Side-chain changes in a nanobody against a DUF952 domain-containing protein

The nanobody covers a patch of helices and loops on its target, a bacterial DUF952 domain-containing protein. This surface mixes aliphatic and aromatic side chains with histidines, acidic groups and exposed backbone.

Target sequence: MTDSLIYKIAPRALWQAAEAAGRFEGAPVDVADGFIHFSTSAQVAETAAKHFAGQDDLLLVAVRTERLDPALLRYEPSRGGDLFPHLYGPLDLQAVAWVRELPLGPHGRHLFPAFEG

Starting binder sequence: QVQLVESGGALVQPGGSLRLSCAASGFTVSDYAMKWYRQAPGKEREWVAAIYRTRGRTTYEDSVKGRFTISRDDARNTVYLQMNSLKPEDTAVYYCAAVTPVSGLDPWGGGVSVHWGQGTQVTVSS

This is the structural model for those sequences.
């Protein structure tokens, strides 16, 4: 069972470079592992807290899973043993549903939009 | 400072074998993706093989699959490219590359930087 949307948190500069290149190759951790790490709606707030704490100028990138090659999208164990979406290839920007600001809130937590699921 | 030094390039006959080495300093090869590229005269540099952090997973360009093997020796901080069944079209300068974070230790938010070795010449000719 796959989600309709999966999410990537990216600094603005990283995402702007992807837009200029026409595809997103990944953050350094993604490049090192050979797949792009994504989060589900249930996971993304913890991803922000663990890896982006206190950072501003972030974007939340929503990706439509039906626009991805199903042979490249795998749900695999990661932090805590839970299954996380991993994309084994670059992200085609045509798969992006939307990009929104992910502002830092008053208590150091990022402010997420309502999720579609 | 990150340095990569390739060695092992030589003149070999078609069907021969050769092992290239890439000695790394300034970082640990098992922490990052390590790659081999090659560049024939008048052509763009092309990717050949990669070895990734996650359990040393490897990938190969289609024309070298089954003939080339990338590997890593963590104790020597060195990456290898074993090349078997060499063909004249494998003639190129071979480059080792390391793909590291631009900001050093920020793996989730920063961009990447590609560090190149000097290259080592492989010539496959009778």
């Amino acid at each position: 069972m796959t989600d309709s949307l999966i999410y990537k948190i990216a600094p603005r500069a990283l995402w702007q470079a992807a837009e200029a290149a026409g595809r997103f190759e990944g953050a350094p951790v993604d490049v090192a592992d050979g797949f792009i790490h994504f989060s589900t709606s249930a996971q993304v707030a913890e991803t922000a807290a663990k890896h982006f704490a206190g950072q501003d100028d972030l974007l939340l990138v929503a990706v439509r899973t039906e626009r991805l090659d199903p042979a490249l999208l795998r749900y695999e164990p990661s932090r805590g043993g839970d299954l996380f979406p991993h994309l084994y290839g670059p992200l085609d920007l045509q798969a992006v549903a939307w990009v929104r600001e992910l502002p830092l809130g008053p208590h150091g937590r990022h402010l997420f939009p309502a999720f579609e699921g | 400072q990150v340095q990569l030094v390739e060695s092992g390039g030589a003149l070999v006959q078609p069907g021969g074998s050769l092992r290239l080495s890439c000695a790394a300093s300034g970082f640990t090869v098992s922490d990052y993706a390590m790659k081999w590229y090659r560049q024939a005269p008048g052509k763009e540099r092309e990717w050949v093989a990669a070895i990734y952090r996650t359990r040393g997973r490897t990938t190969y360009e289609d024309s070298v699959k089954g003939r080339f093997t990338i590997s890593r020796d963590d104790a020597r901080n060195t990456v290898y490219l074993q090349m078997n069944s060499l063909k004249p079209e494998d003639t190129a300068v071979y480059y080792c590359a390391a793909v590291t974070p631009v900001s050093g230790l920020d793996p989730w938010g920063g961009g990447v930087s590609v560090h190149w070795g000097q290259g080592t010449q492989v010539t496959v000719s009778s």

All structures and outcomes here come from a structural model, so they are plausible predictions that no experiment has checked. Numbering is sequential along each chain. Each variant is built on and compared with the current lead, initially the starting binder.

What does R53Y do in the binder's CDR2, where the arginine forms a salt bridge with target D33 and a backbone hydrogen bond with target A32? It is predicted to weaken binding greatly. The variant cannot be placed reliably, but losing the positive charge beside D33 is a likely cause.

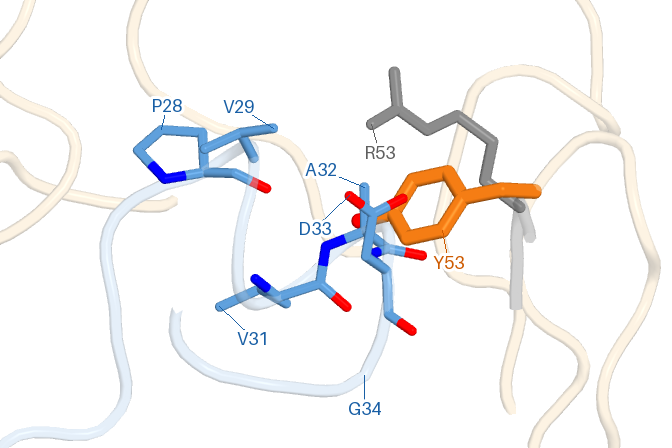
R53Y overlaid on the earlier pose near target A32 and D33, with the old side chain gray, the new one orange and target residues blue. Each close-up shows one of several predicted models, with close polar atoms joined by dashes; the text goes by what most predictions agree on, which may be fewer bonds.

How does R53F fare in place of the same salt-bridging arginine? The calculation disfavors it. F53 rests against target A32, and the binder shifts, bringing its K35 and Y37 to target E25 while its Y52 leaves target D33. Neither aromatic replacement can pair charges with D33, which may explain both results.

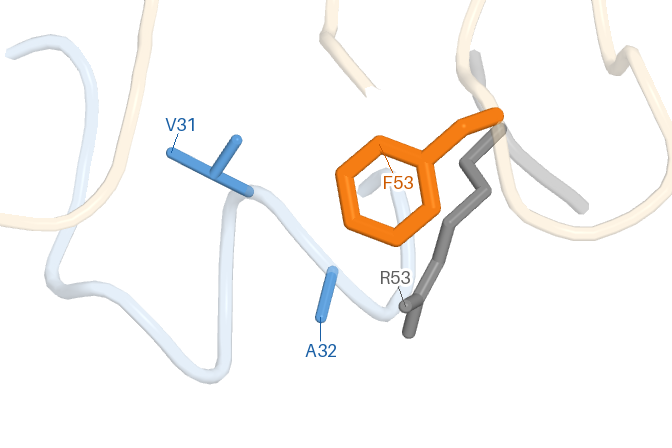
R53F near target V31 and A32, with the old binder overlaid on the new pose.

What about W108H + G109W in CDR3? Binder W108 lies against target V29, H37, H51 and F52 and hydrogen-bonds to H51, while binder G109 grazes target P11 and L14. The pair is predicted to be deleterious. No dependable pose emerges, and neither change can be blamed alone.

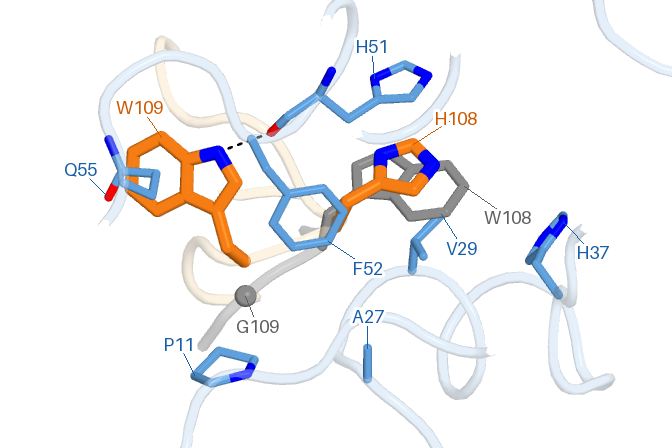
W108H + G109W with target P11, V29, H37, H51 and F52.

Does Y32L matter in CDR1, where the tyrosine only brushes target A32? It is predicted to be neutral. Leucine makes the same faint contact, suggesting that this side chain contributes little to the interface.

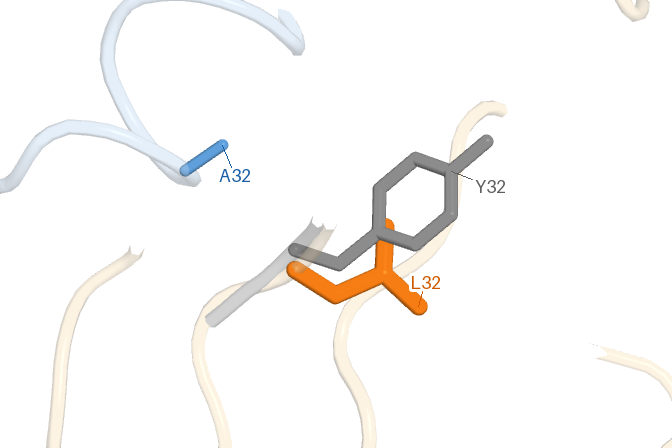
Y32L beside target A32.

What follows from A33G, which removes a binder methyl group lightly touching target V31 and A32? The change is predicted to diminish binding. Glycine stays near both, but binder V112 loses its packing against V31. The methyl may help keep neighboring side chains in position.

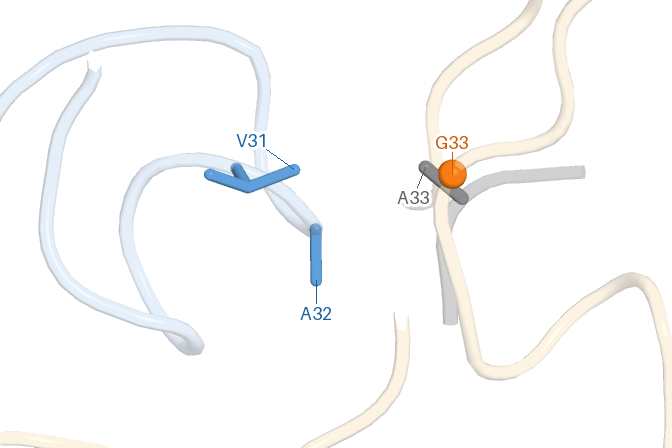
A33G beside target V31 and A32.

How does P101Y affect CDR3, where the proline sits against target P28? It is disfavored by the calculation. Tyrosine reaches target V29 and A32 as well as P28, so the contacts do not explain the result. Proline's rigid ring may help shape the loop.

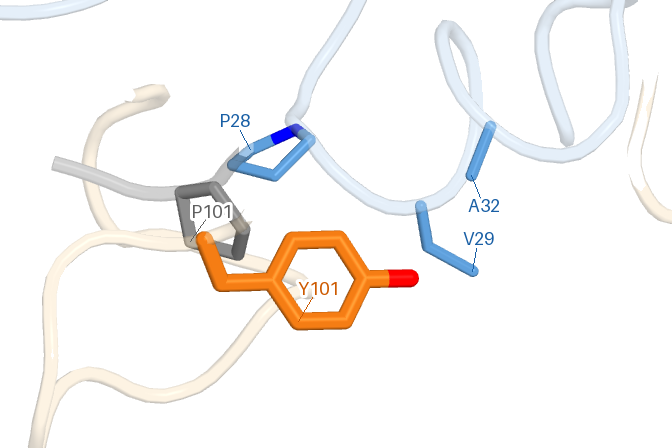
P101Y with target P28, V29 and A32.

What happens when W108F shrinks the binder ring lying among target V29, H37, H51 and F52? Predicted binding is about the same, and the current lead keeps tryptophan. Phenylalanine gives up the H37 contact and the hydrogen bond to H51, but the remaining packing apparently suffices here.

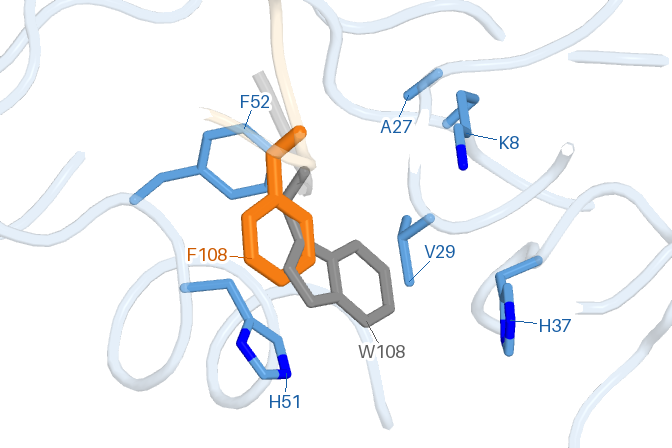
W108F among target V29, H37, H51 and F52.

And W108Y, which puts a phenol at that same site? This too is predicted to be neutral and is not carried forward. Tyrosine contacts target V29, H51 and F52 as phenylalanine does, suggesting that this version of the binder tolerates either ring.

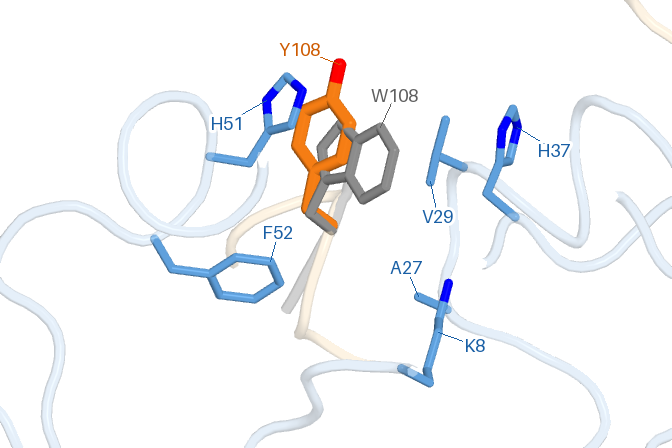
W108Y among target V29, H37, H51 and F52.

What is the effect of T100G, at a CDR3 threonine with no consistent target contact? It is predicted to boost binding, and the variant becomes the current lead. Glycine skims target P28 and A32, binder R53 gains packing against target D33, and binder V112 loses its packing on target V31. Removing a branched side chain may let the loop settle more comfortably.

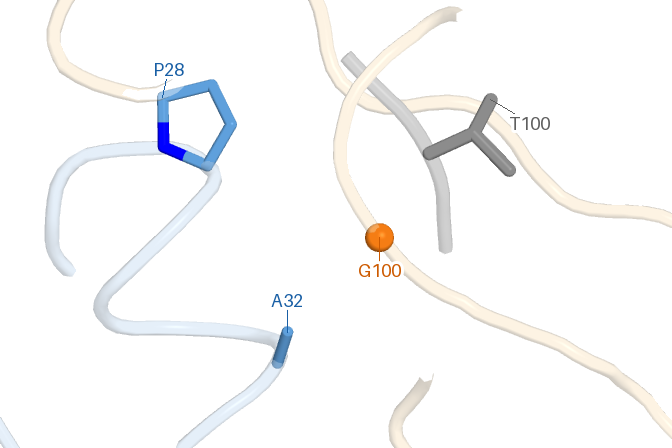
T100G near target P28 and A32.

How does the binder respond to R53H + W108V, replacing both the arginine paired with target D33 and the tryptophan against target H51 and F52? The calculation strongly disfavors the combination and gives no trustworthy pose. Histidine is mostly uncharged and valine is much smaller than tryptophan, so both sites may suffer, though their shares cannot be separated.

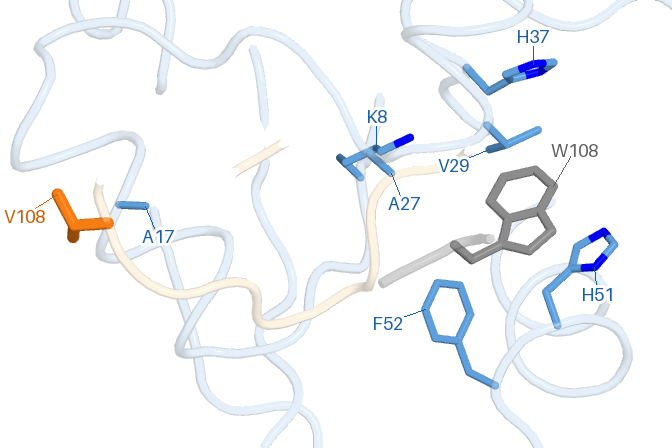
W108V overlaid on the earlier pose near target V29, H37, H51 and F52.

What does G109L bring to a binder position that only grazes target P11, L14 and P28? It is predicted to strengthen binding and joins T100G in the current lead. Leucine nestles against target F52 and Q55, and binder P107 gains packing on target V29, although binder D106 loses a hydrogen bond to Q55. Leucine probably buries surface that glycine leaves open.

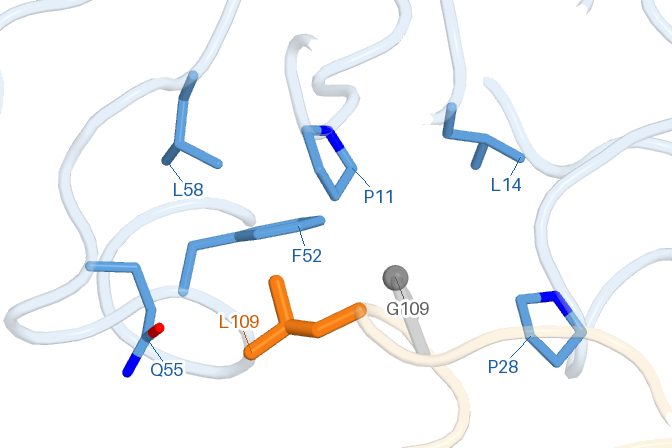
G109L with target P11, L14, P28, F52 and Q55.

How does W108Y fare now, with the tryptophan still touching target V29, H37, H51 and F52? This time it is predicted to weaken binding. Tyrosine keeps a hydrogen bond to H51 and most of the packing, but misses H37. Since the earlier neutral swap also loses that contact, the loop carrying G100 and L109 may depend more on tryptophan's shape. A tolerated change needs retesting once its surroundings differ.

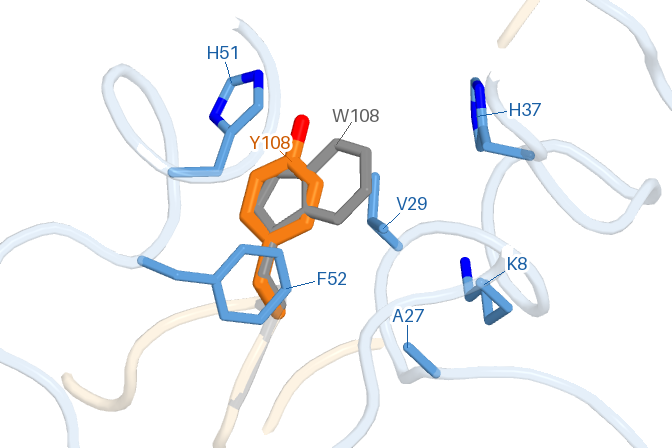
W108Y with target V29, H37, H51 and F52.

What comes of D106N + G111V, where binder D106 lightly touches target H51 and binder G111 brushes target P28? Together they are predicted to be beneficial, and both enter the current lead. N106 hydrogen-bonds to the backbone of H51, while V111 remains in marginal contact with P28. An amide can donate a hydrogen bond where a carboxylate cannot, which is a possible explanation, but neither change is tested alone.

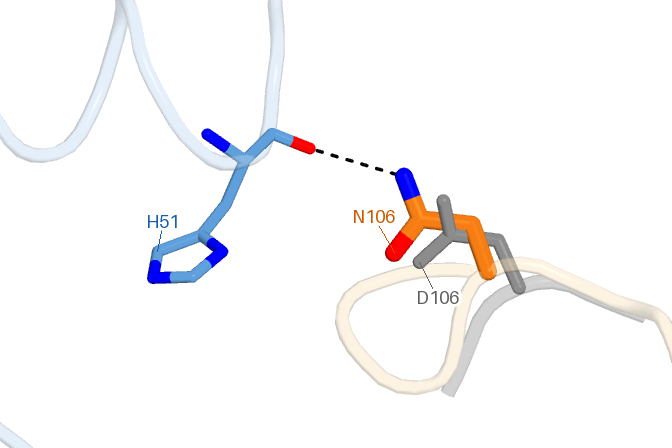
D106N beside target H51.

Does V111T make a difference where the binder's valine just reaches target P28? Predicted binding hardly moves, and valine stays. The similarly shaped threonine touches P28 just as lightly, so polarity seems to matter little here.

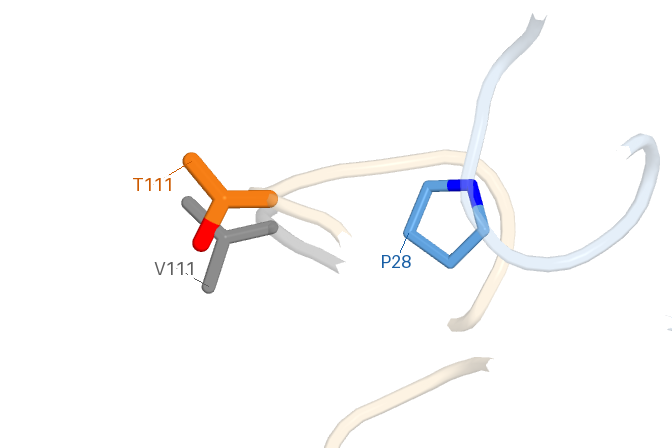
V111T beside target P28.

What does P107L do to a binder proline that meets target V29 through both packing and a backbone hydrogen bond? It is predicted to diminish binding. Leucine preserves both interactions, while CDR2 contacts rearrange: binder T54 loses target F35, and binder R53 and R57 gain contacts with target A32 and D33, respectively. This exchange offers no clear explanation, though proline may be holding CDR3 in a useful shape.

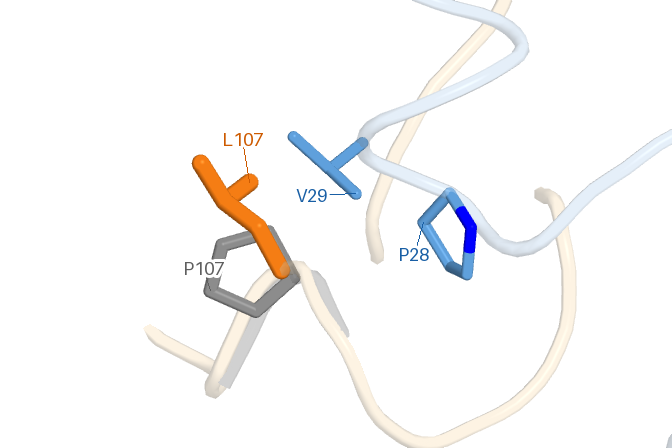
P107L near target P28 and V29.

The best design overall carries T100G + D106N + G109L + G111V, and the calculation favors it over the start by a wide margin.

Final binder sequence: QVQLVESGGALVQPGGSLRLSCAASGFTVSDYAMKWYRQAPGKEREWVAAIYRTRGRTTYEDSVKGRFTISRDDARNTVYLQMNSLKPEDTAVYYCAAVGPVSGLNPWLGVVSVHWGQGTQVTVSS

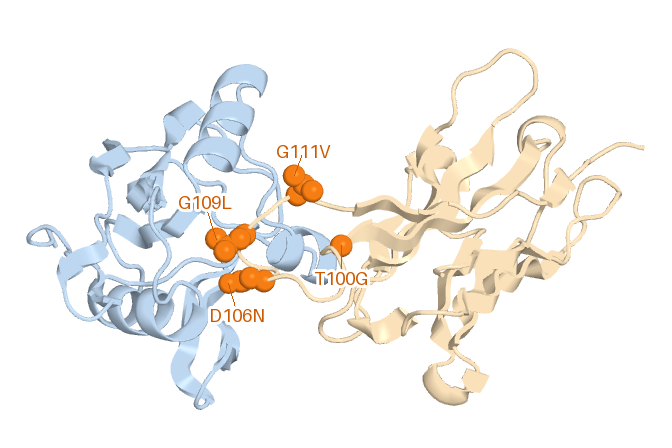
The final complex, with the target pale blue, the binder pale orange and side chains that differ from the start as orange spheres.

The predictions favor a binder that meets this target with a polar CDR2 and a largely hydrophobic CDR3. In CDR2, they favor arginine at 53, paired with target D33. In the final model, binder Y52 and T54 also contact D33, binder R55 forms a salt bridge with target E76, and binder R57 reaches target G34 and Y88, although these supporting positions are never varied.

In CDR3, the predictions favor tryptophan at 108 against target V29, H37, H51 and F52, and leucine at 109 against target P11, F52 and Q55. They also prefer prolines at 101 and 107, glycine at 100, and asparagine at 106 together with valine or threonine at 111. In CDR1, position 32 accepts tyrosine or leucine, while 33 does better with alanine than glycine. The calculation argues against aromatic replacements for binder R53, bulkier residues in place of either proline, and a smaller ring at 108 once G100 and L109 are present.